The target is an integron gene cassette protein from Xanthomonadaceae, possibly a single domain of it.

Target sequence: MIFPKLLSLSSSDLAPGHLPPDPKHCIVQVLAKIGPSCVSAGDDFSFAVATPSALAESKTFGWGRGTLVVDSFSWLQVEDAIDRLLAHASRPSWQEVAQALNHELLWEFDGYCPS

Starting nanobody, numbered sequentially along the chain: EVQLVESGGGLVRAGGSLRLSCAASLRTSGSDTYTMGWFRQDPGKEREFVAAIFRSGRLTSYPDSVKGRFTISKDNARNAVYLQMNNLKPEDTAVYYCAVSPFYSVLGEQFEYWGQGTQVTVSS

This is the structural model for those sequences.
């Protein structure tokens, strides 16, 4: 069994550790690096963290996969959501773990076909 | 700025236990520490990741070499992190460093503040 580990969380929208200007009205792009071991490179899994008001304003139409909906942005809420997801993602192989995570997050290698 | 002070190192026989402590002092209210961790290093070798704990205290990470033997924990009231080391082996001998990162990351290059280190020696 491979137990996935969080290696890092970051955002292209925020300086490290900062909050968005209005945590109650935002959409923040988040990158989680998750791997089979805490000392090796992991894979990138992306998602948006969004408030309902910002989603309504964005005029985006589409499926909701890859979006964590929160009342107010906080890094602790993001960490808690990842913790809950990882708790049920263990599989016999990394590919199976990554596919399980890809149900909620956007795996960087989704659709990759190794030769 | 963060000031880190380690304690709890020493000499122990194989199979024994030690508990390392690291007290962190925050110099400014604008500095956030999202990851606290322990690394170890023998002279002439690269630092090795040993344990990390994220801000919530619930997400922890360990390499296979110490998994099941070492436990990281934190005390938010004391602003401190601990490493409980059980079933110690001679290969655990190293200088152990407490470190903190302003990032949610276990990657060693993203740890910005480091303690002076405490020696752990495990005799056979």
């Amino acid at each position: 069994m491979i137990f996935p580990k969080l290696l890092s969380l970051s955002s292209s929208d925020l300086a490290p550790g900062h909050l968005p200007p209005d945590p109650k009205h935002c959409i923040v792009q988040v990158l989680a690096k998750i791997g089979p071991s805490c000392v090796s490179a992991g894979d990138d899994f992306s998602f948006a963290v969004a408030t309902p008001s910002a989603l309504a304003e964005s005029k985006t139409f589409g499926w909701g996969r890859g979006t964590l909906v929160v009342d107010s942005f906080s890094w602790l809420q993001v960490e808690d959501a990842i913790d809950r997801l990882l708790a049920h993602a263990s599989r016999p192989s990394w590919q199976e773990v990554a596919q399980a995570l890809n149900h909620e997050l956007l795996w960087e290698f989704d659709g990759y076909c190794p030769s | 700025e963060v000031q880190l002070v380690e304690s709890g190192g020493g000499l122990v026989r194989a199979g024994g236990s030690l508990r390392l402590s690291c007290a962190a002092s925050l110099r400014t209210s604008g500095s956030d520490t999202y990851t606290m961790g322990w690394f170890r290093q023998d002279p002439g070798k690269e630092r090795e990741f040993v344990a990390a704990i994220f801000r919530s205290g619930r997400l922890t990470s360990y390499p296979d070499s110490v998994k099941g033997r070492f436990t990281i924990s934190k005390d938010n009231a004391r602003n401190a992190v601990y490493l409980q080391m059980n079933n110690l082996k001679p290969e655990d001998t190293a200088v152990y460093y407490c470190a903190v990162s302003p990032f949610y990351s276990v990657l060693g290059e993203q740890f910005e503040y480091w303690g002076q280190g405490t020696q752990v020696t495990v005799s056979s």

All structures and binding effects described here were predicted by computer, and none was measured in an experiment.

## Mutant 1: P102F

P102F sent computed binding far below that of the starting design. The proline, in the binder's CDR3, had only grazed target loop residue P16, and the mutant could not be placed reliably on the target. An aromatic ring may fit poorly here, but so faint a contact explains little.

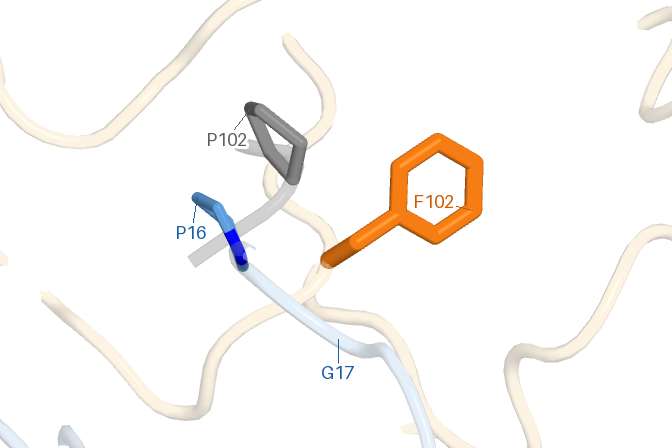
P102F near target P16 and G17, with the old side chain in gray, the new one in orange and target residues in blue. Dashes in these pictures mark polar contacts in a single prediction; some don't hold up in repeat predictions, and the text doesn't count them.

## Mutant 2: Y104R

Computed binding fell steeply with Y104R. This CDR3 tyrosine had made a backbone-to-backbone hydrogen bond with target strand residue L9, rested against L9, W75 and E79, and hydrogen-bonded to E79. Arginine might pair with that glutamate, but it lacks an aromatic ring to lay against the nonpolar neighbors. No dependable binding mode emerged.

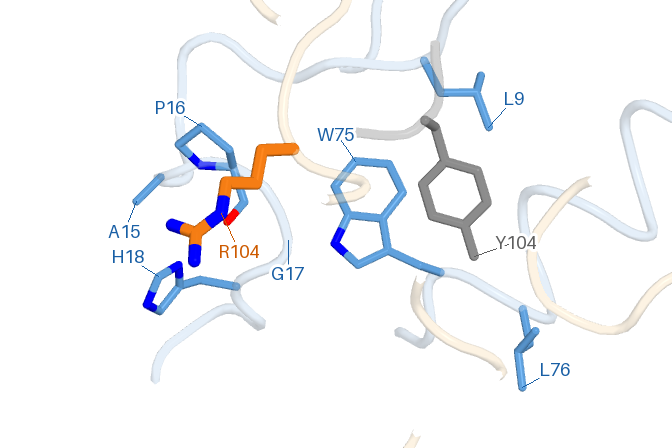
Y104R laid onto the earlier design's pose, with target residues including L9, W75 and L76.

## Mutant 3: Y104Q

Y104Q also brought a large drop in computed binding, and the complex was uncertain. Glutamine can donate hydrogen bonds, but it is smaller and more flexible than tyrosine. Polarity alone was apparently not enough between the target's L9 and the helix carrying W75 and E79.

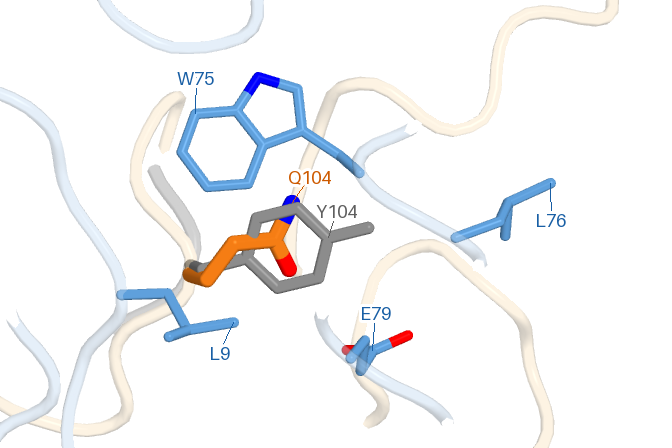
Y104Q beside target L9, W75, L76 and E79.

## Mutant 4: S105P

With S105P, computed binding went down sharply and no trustworthy pose remained. The serine had merely brushed target L7 and S8, but its CDR3 neighbors Y104 and V106 both formed backbone hydrogen bonds to that strand. Proline restricts the backbone and has no amide hydrogen, so it may have disturbed this pairing.

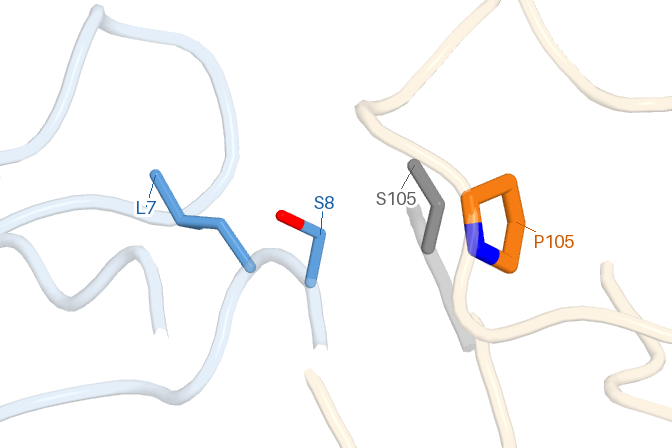
S105P laid onto the earlier design's pose, next to target L7 and S8.

## Mutant 5: Y104W

Y104W lowered computed binding greatly, leaving the binder's placement in doubt. Tryptophan kept the position aromatic, yet its double ring is wider and carries its hydrogen-bond donor elsewhere. The site beside target L9, W75 and E79 seemed to call for tyrosine's particular shape.

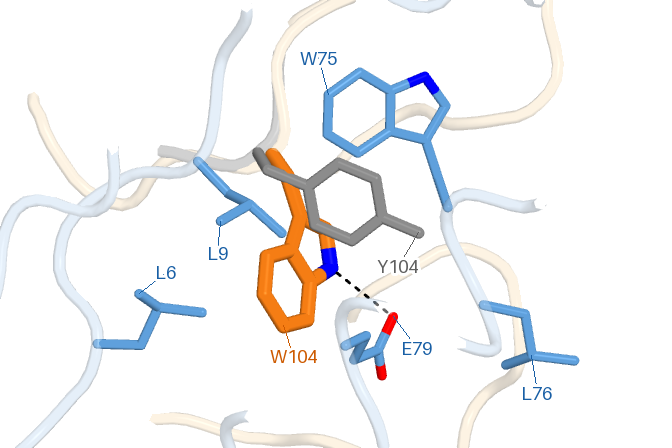
Y104W among target L6, L9, W75, L76 and E79.

## Mutant 6: P102R

Computed binding went up with P102R, and this mutant became the best design so far. Where proline had skimmed target P16, arginine skimmed both P16 and G17, and binder Y34 in CDR1 gained contact with target W75.

These small changes do not fully explain the gain, although they show that proline was dispensable. A flexible, charged side chain may suit the edge of the interface better than either proline or phenylalanine.

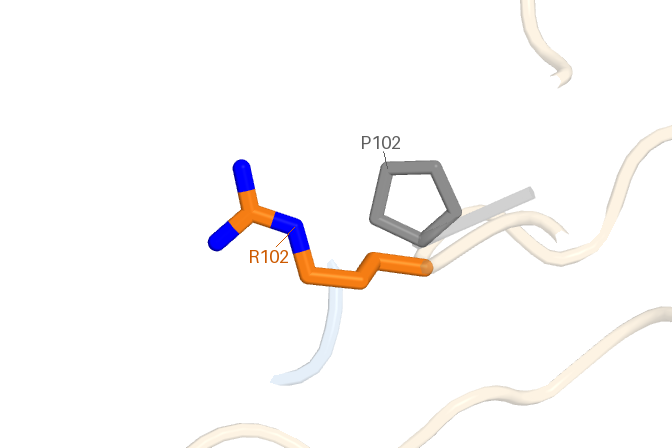
P102R, with no target residue close enough to be drawn.

## Mutant 7: S31A

Adding S31A to the P102R design cut computed binding severely. This CDR1 serine had no consistent contact with the target, and the mutant could not be positioned with confidence, so the contacts offer no explanation. The lost hydroxyl might have helped shape the loop.

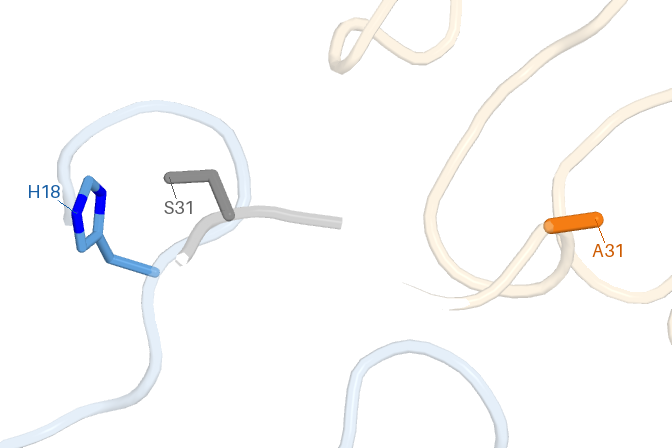
S31A laid onto the earlier design's pose, near target H18.

## Mutant 8: F54V

F54V took computed binding well below the best design so far. The CDR2 phenylalanine had leaned against target L6, a nonpolar pairing. Valine is also hydrophobic but much shorter, and it may have left a gap there or within the binder. The modelled complex was too uncertain to tell.

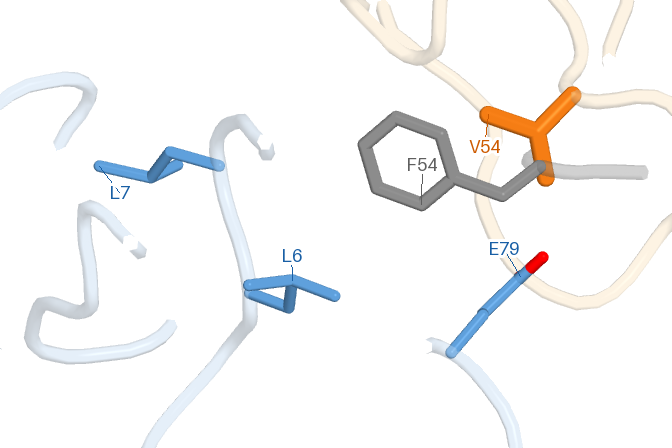
F54V with target L6, L7 and E79.

## Mutant 9: Y104H

Computed binding dropped heavily with Y104H, and no convincing arrangement was found. Histidine offers both a ring and polar atoms, but has less reach than tyrosine. Since the larger tryptophan had also fared badly, a close fit between the target's strand and helix was the likely requirement.

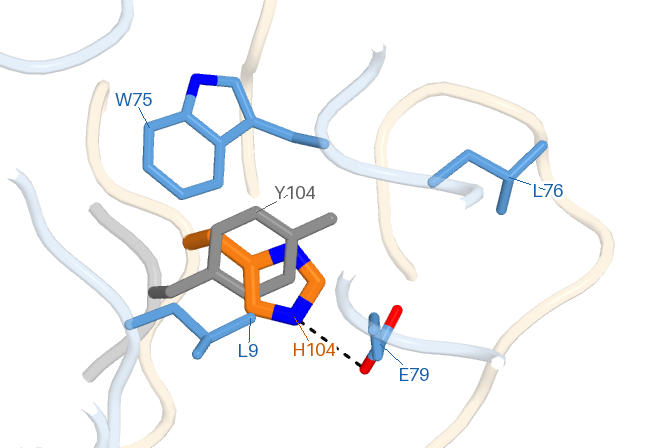
Y104H beside target L9, W75, L76 and E79.

## Mutant 10: S56N

S56N produced a steep decline in computed binding, with no reliable pose. The CDR2 serine had sat against target helix residue E79, hydrogen-bonding to it through both backbone and side chain. Asparagine's longer amide probably could not reproduce that short-range geometry.

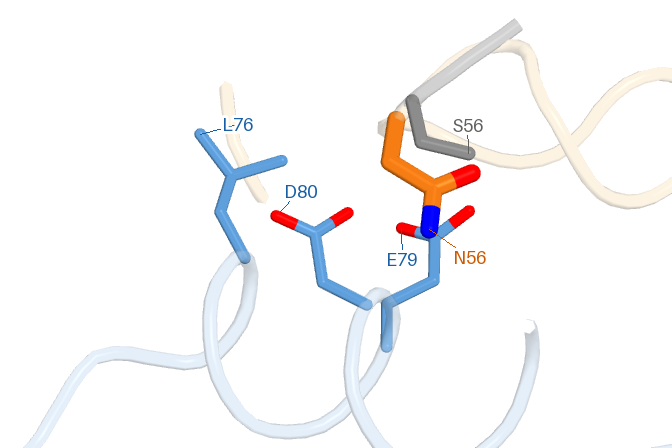
S56N laid onto the earlier design's pose, near target L76, E79 and D80.

## Mutant 11: Y34F

Y34F drove computed binding far down and left the complex poorly defined. Binder Y34 had touched target G17 and W75 and hydrogen-bonded to the G17 backbone. Phenylalanine keeps the ring and removes only the hydroxyl, which suggests that this polar group mattered in the pose the design then held.

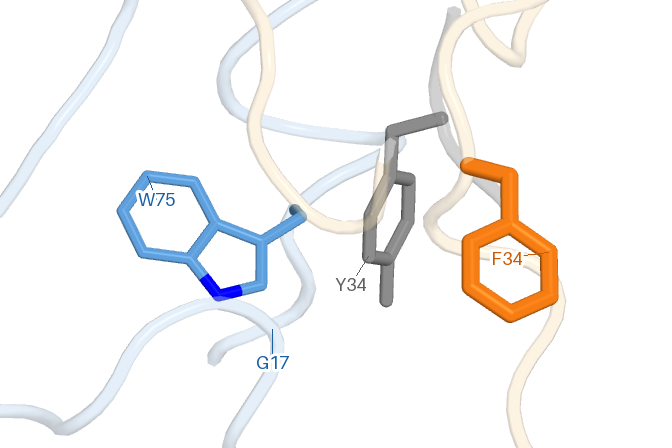
Y34F next to target G17 and W75.

## Mutant 12: L59S

A large fall in computed binding followed L59S. In the best design so far, this CDR2 leucine lay against target L6, E79 and D83. Serine was probably too short to span those residues, though the mutant gave no credible pose in which to check.

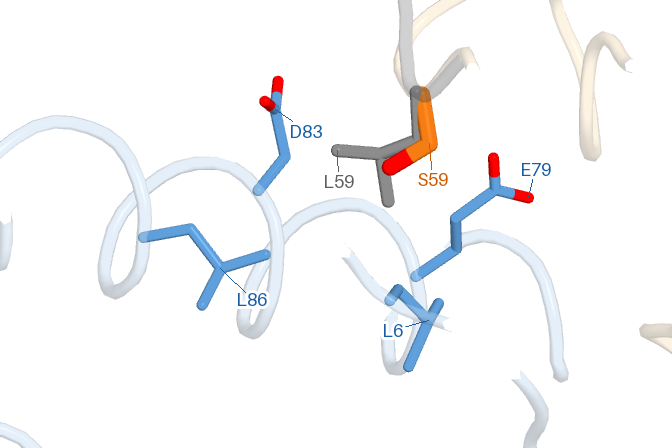
L59S laid onto the earlier design's pose, with target L6, E79, D83 and L86.

## Mutant 13: S56T

Computed binding went down a long way with S56T, and the binding mode was unresolved. Threonine preserves the hydroxyl that serine had offered to target E79 but adds a methyl branch. Together with S56N, this suggested that the position had little spare room.

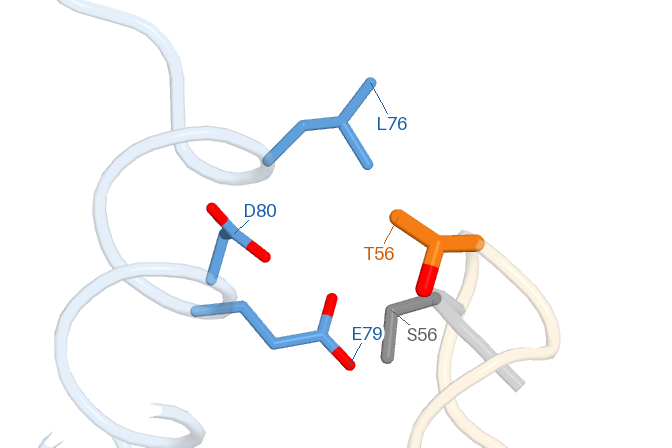
S56T near target L76, E79 and D80.

## Mutant 14: L59K

L59K raised computed binding, making L59K+P102R the best design so far. Leucine had put a nonpolar surface against target E79 and D83, whereas lysine formed salt bridges with both. Unlike serine, it had the length to reach these acidic residues and the charge to complement them, a plausible source of the gain.

The pose also shifted. Binder R102 settled against target P16, F103 against S10, and Y104 against L6. Meanwhile, binder Y34 lost its contact and hydrogen bond with G17, and F54 left L6. Contacts that had looked important in one pose were thus expendable in another.

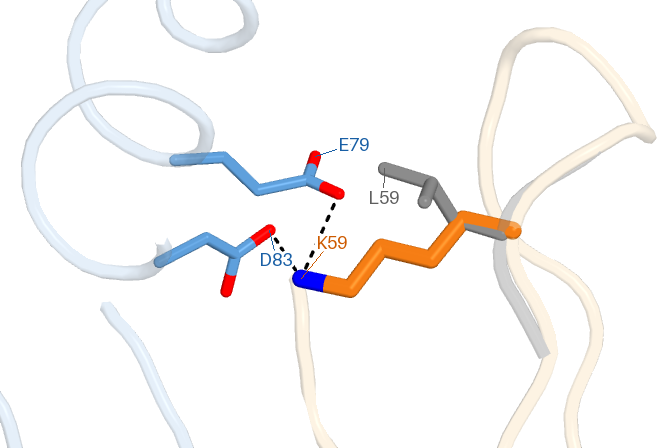
L59K with target E79 and D83, the old binder laid onto the new pose.

## Mutant 15: S105R

On the L59K+P102R background, S105R reduced computed binding drastically, and the binder found no well-defined placement. The serine still touched target L7 and S8 only lightly. Arginine's bulk, like proline's rigidity, may have been incompatible with a CDR3 backbone running so close to the target strand.

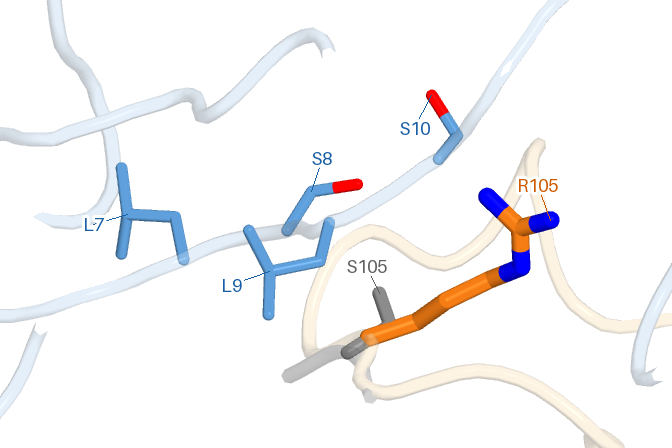
S105R alongside target L7, S8, L9 and S10.

## Mutant 16: L107E

Computed binding went down with L107E, though less than in the earlier losses. The CDR3 leucine had contacted target L7 and K33. Glutamate stayed against K33 without forming a salt bridge, gave up L7, and hydrogen-bonded to S8, while binder Q110 lost its own hydrogen bond to S8.

New contacts from binder Y34 and R55 to target L76, and from R102 to G17, did not make up the difference. The mutant seemed to have sacrificed useful hydrophobic contact while merely swapping one hydrogen bond for another.

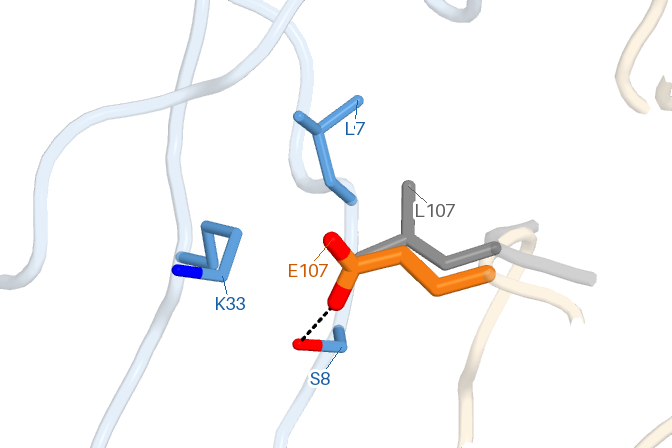
L107E beside target L7, S8 and K33.

## Mutant 17: Y104R

Y104R, now made on L59K+P102R, again pushed computed binding down sharply. Tyrosine had contacted target L6, S8, L9 and E79. Arginine kept the backbone hydrogen bond with L9 and the contacts with L6 and E79, and it added a hydrogen bond to the L6 backbone and a salt bridge with E79.

However, it no longer nestled against S8 and L9, and binder K59 lost its salt bridge with E79. The two positive side chains apparently competed for one glutamate, leaving little to offset the loss of tyrosine's fit.

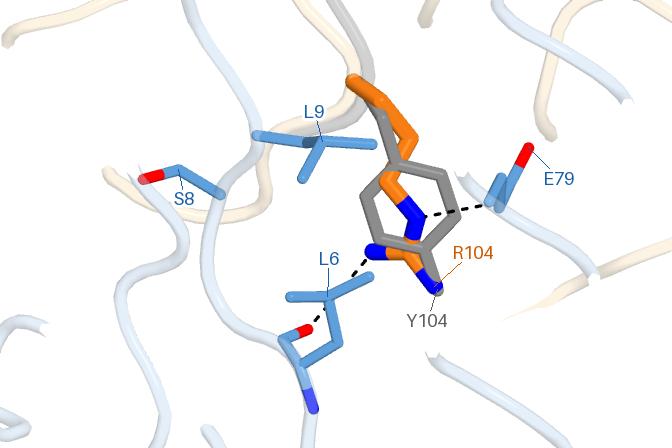
Y104R among target L6, S8, L9 and E79.

## Mutant 18: F103Q

With F103Q, computed binding went up by a large margin, and the substitution was kept. The CDR3 phenylalanine had rested against target S10 and P16, whereas glutamine made only glancing contact with L9, S10, P16 and G17. Binder Y104 also stopped pressing against L9, although their backbone hydrogen bond remained.

Lighter contacts do not readily explain such a gain. A smaller, polar side chain may have relieved crowding or better suited a partly exposed position.

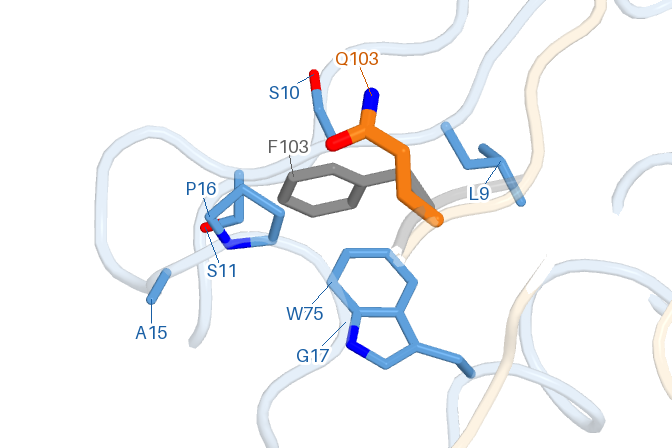
F103Q with target residues including L9, S10, P16 and G17.

## What the target wants

The best design overall was L59K+P102R+F103Q, with a confidently modelled interface and computed binding far above that of the start.

Final sequence: EVQLVESGGGLVRAGGSLRLSCAASLRTSGSDTYTMGWFRQDPGKEREFVAAIFRSGRKTSYPDSVKGRFTISKDNARNAVYLQMNNLKPEDTAVYYCAVSRQYSVLGEQFEYWGQGTQVTVSS

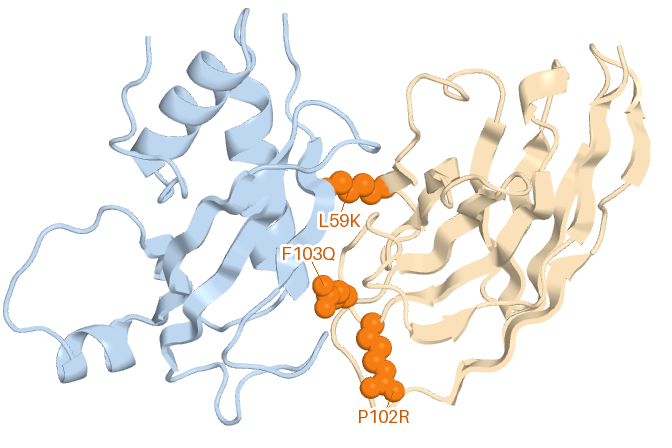
The whole final complex, with the target in pale blue, the binder in pale orange and the side chains that differ from the start as orange spheres.

Along the target strand, the predictions favored CDR3 backbone pairing, from binder Y104 to target L9 and from V106 to L7. Position 104 needed tyrosine, position 105 did better with serine than with proline or arginine, and hydrophobic L107 suited target L7 and K33 better than glutamate did.

At the target's acidic helix, they favored a long, positive side chain at binder position 59 to bridge E79 and D83, without a rival charge at 104. Near target P16, they preferred arginine at 102 and glutamine at 103 to phenylalanine at either position.

In the final model, binder S31 also hydrogen-bonded to the target's G17 backbone, D32 and T33 met W75, and R55 met L76, while framework residues F49 and P63 touched C38 and V39. Of these binder positions, only 31 was varied. The predictions argued against removing the hydroxyl from S31 or Y34, shrinking F54 or enlarging S56, although those substitutions were all tested before the pose shifted.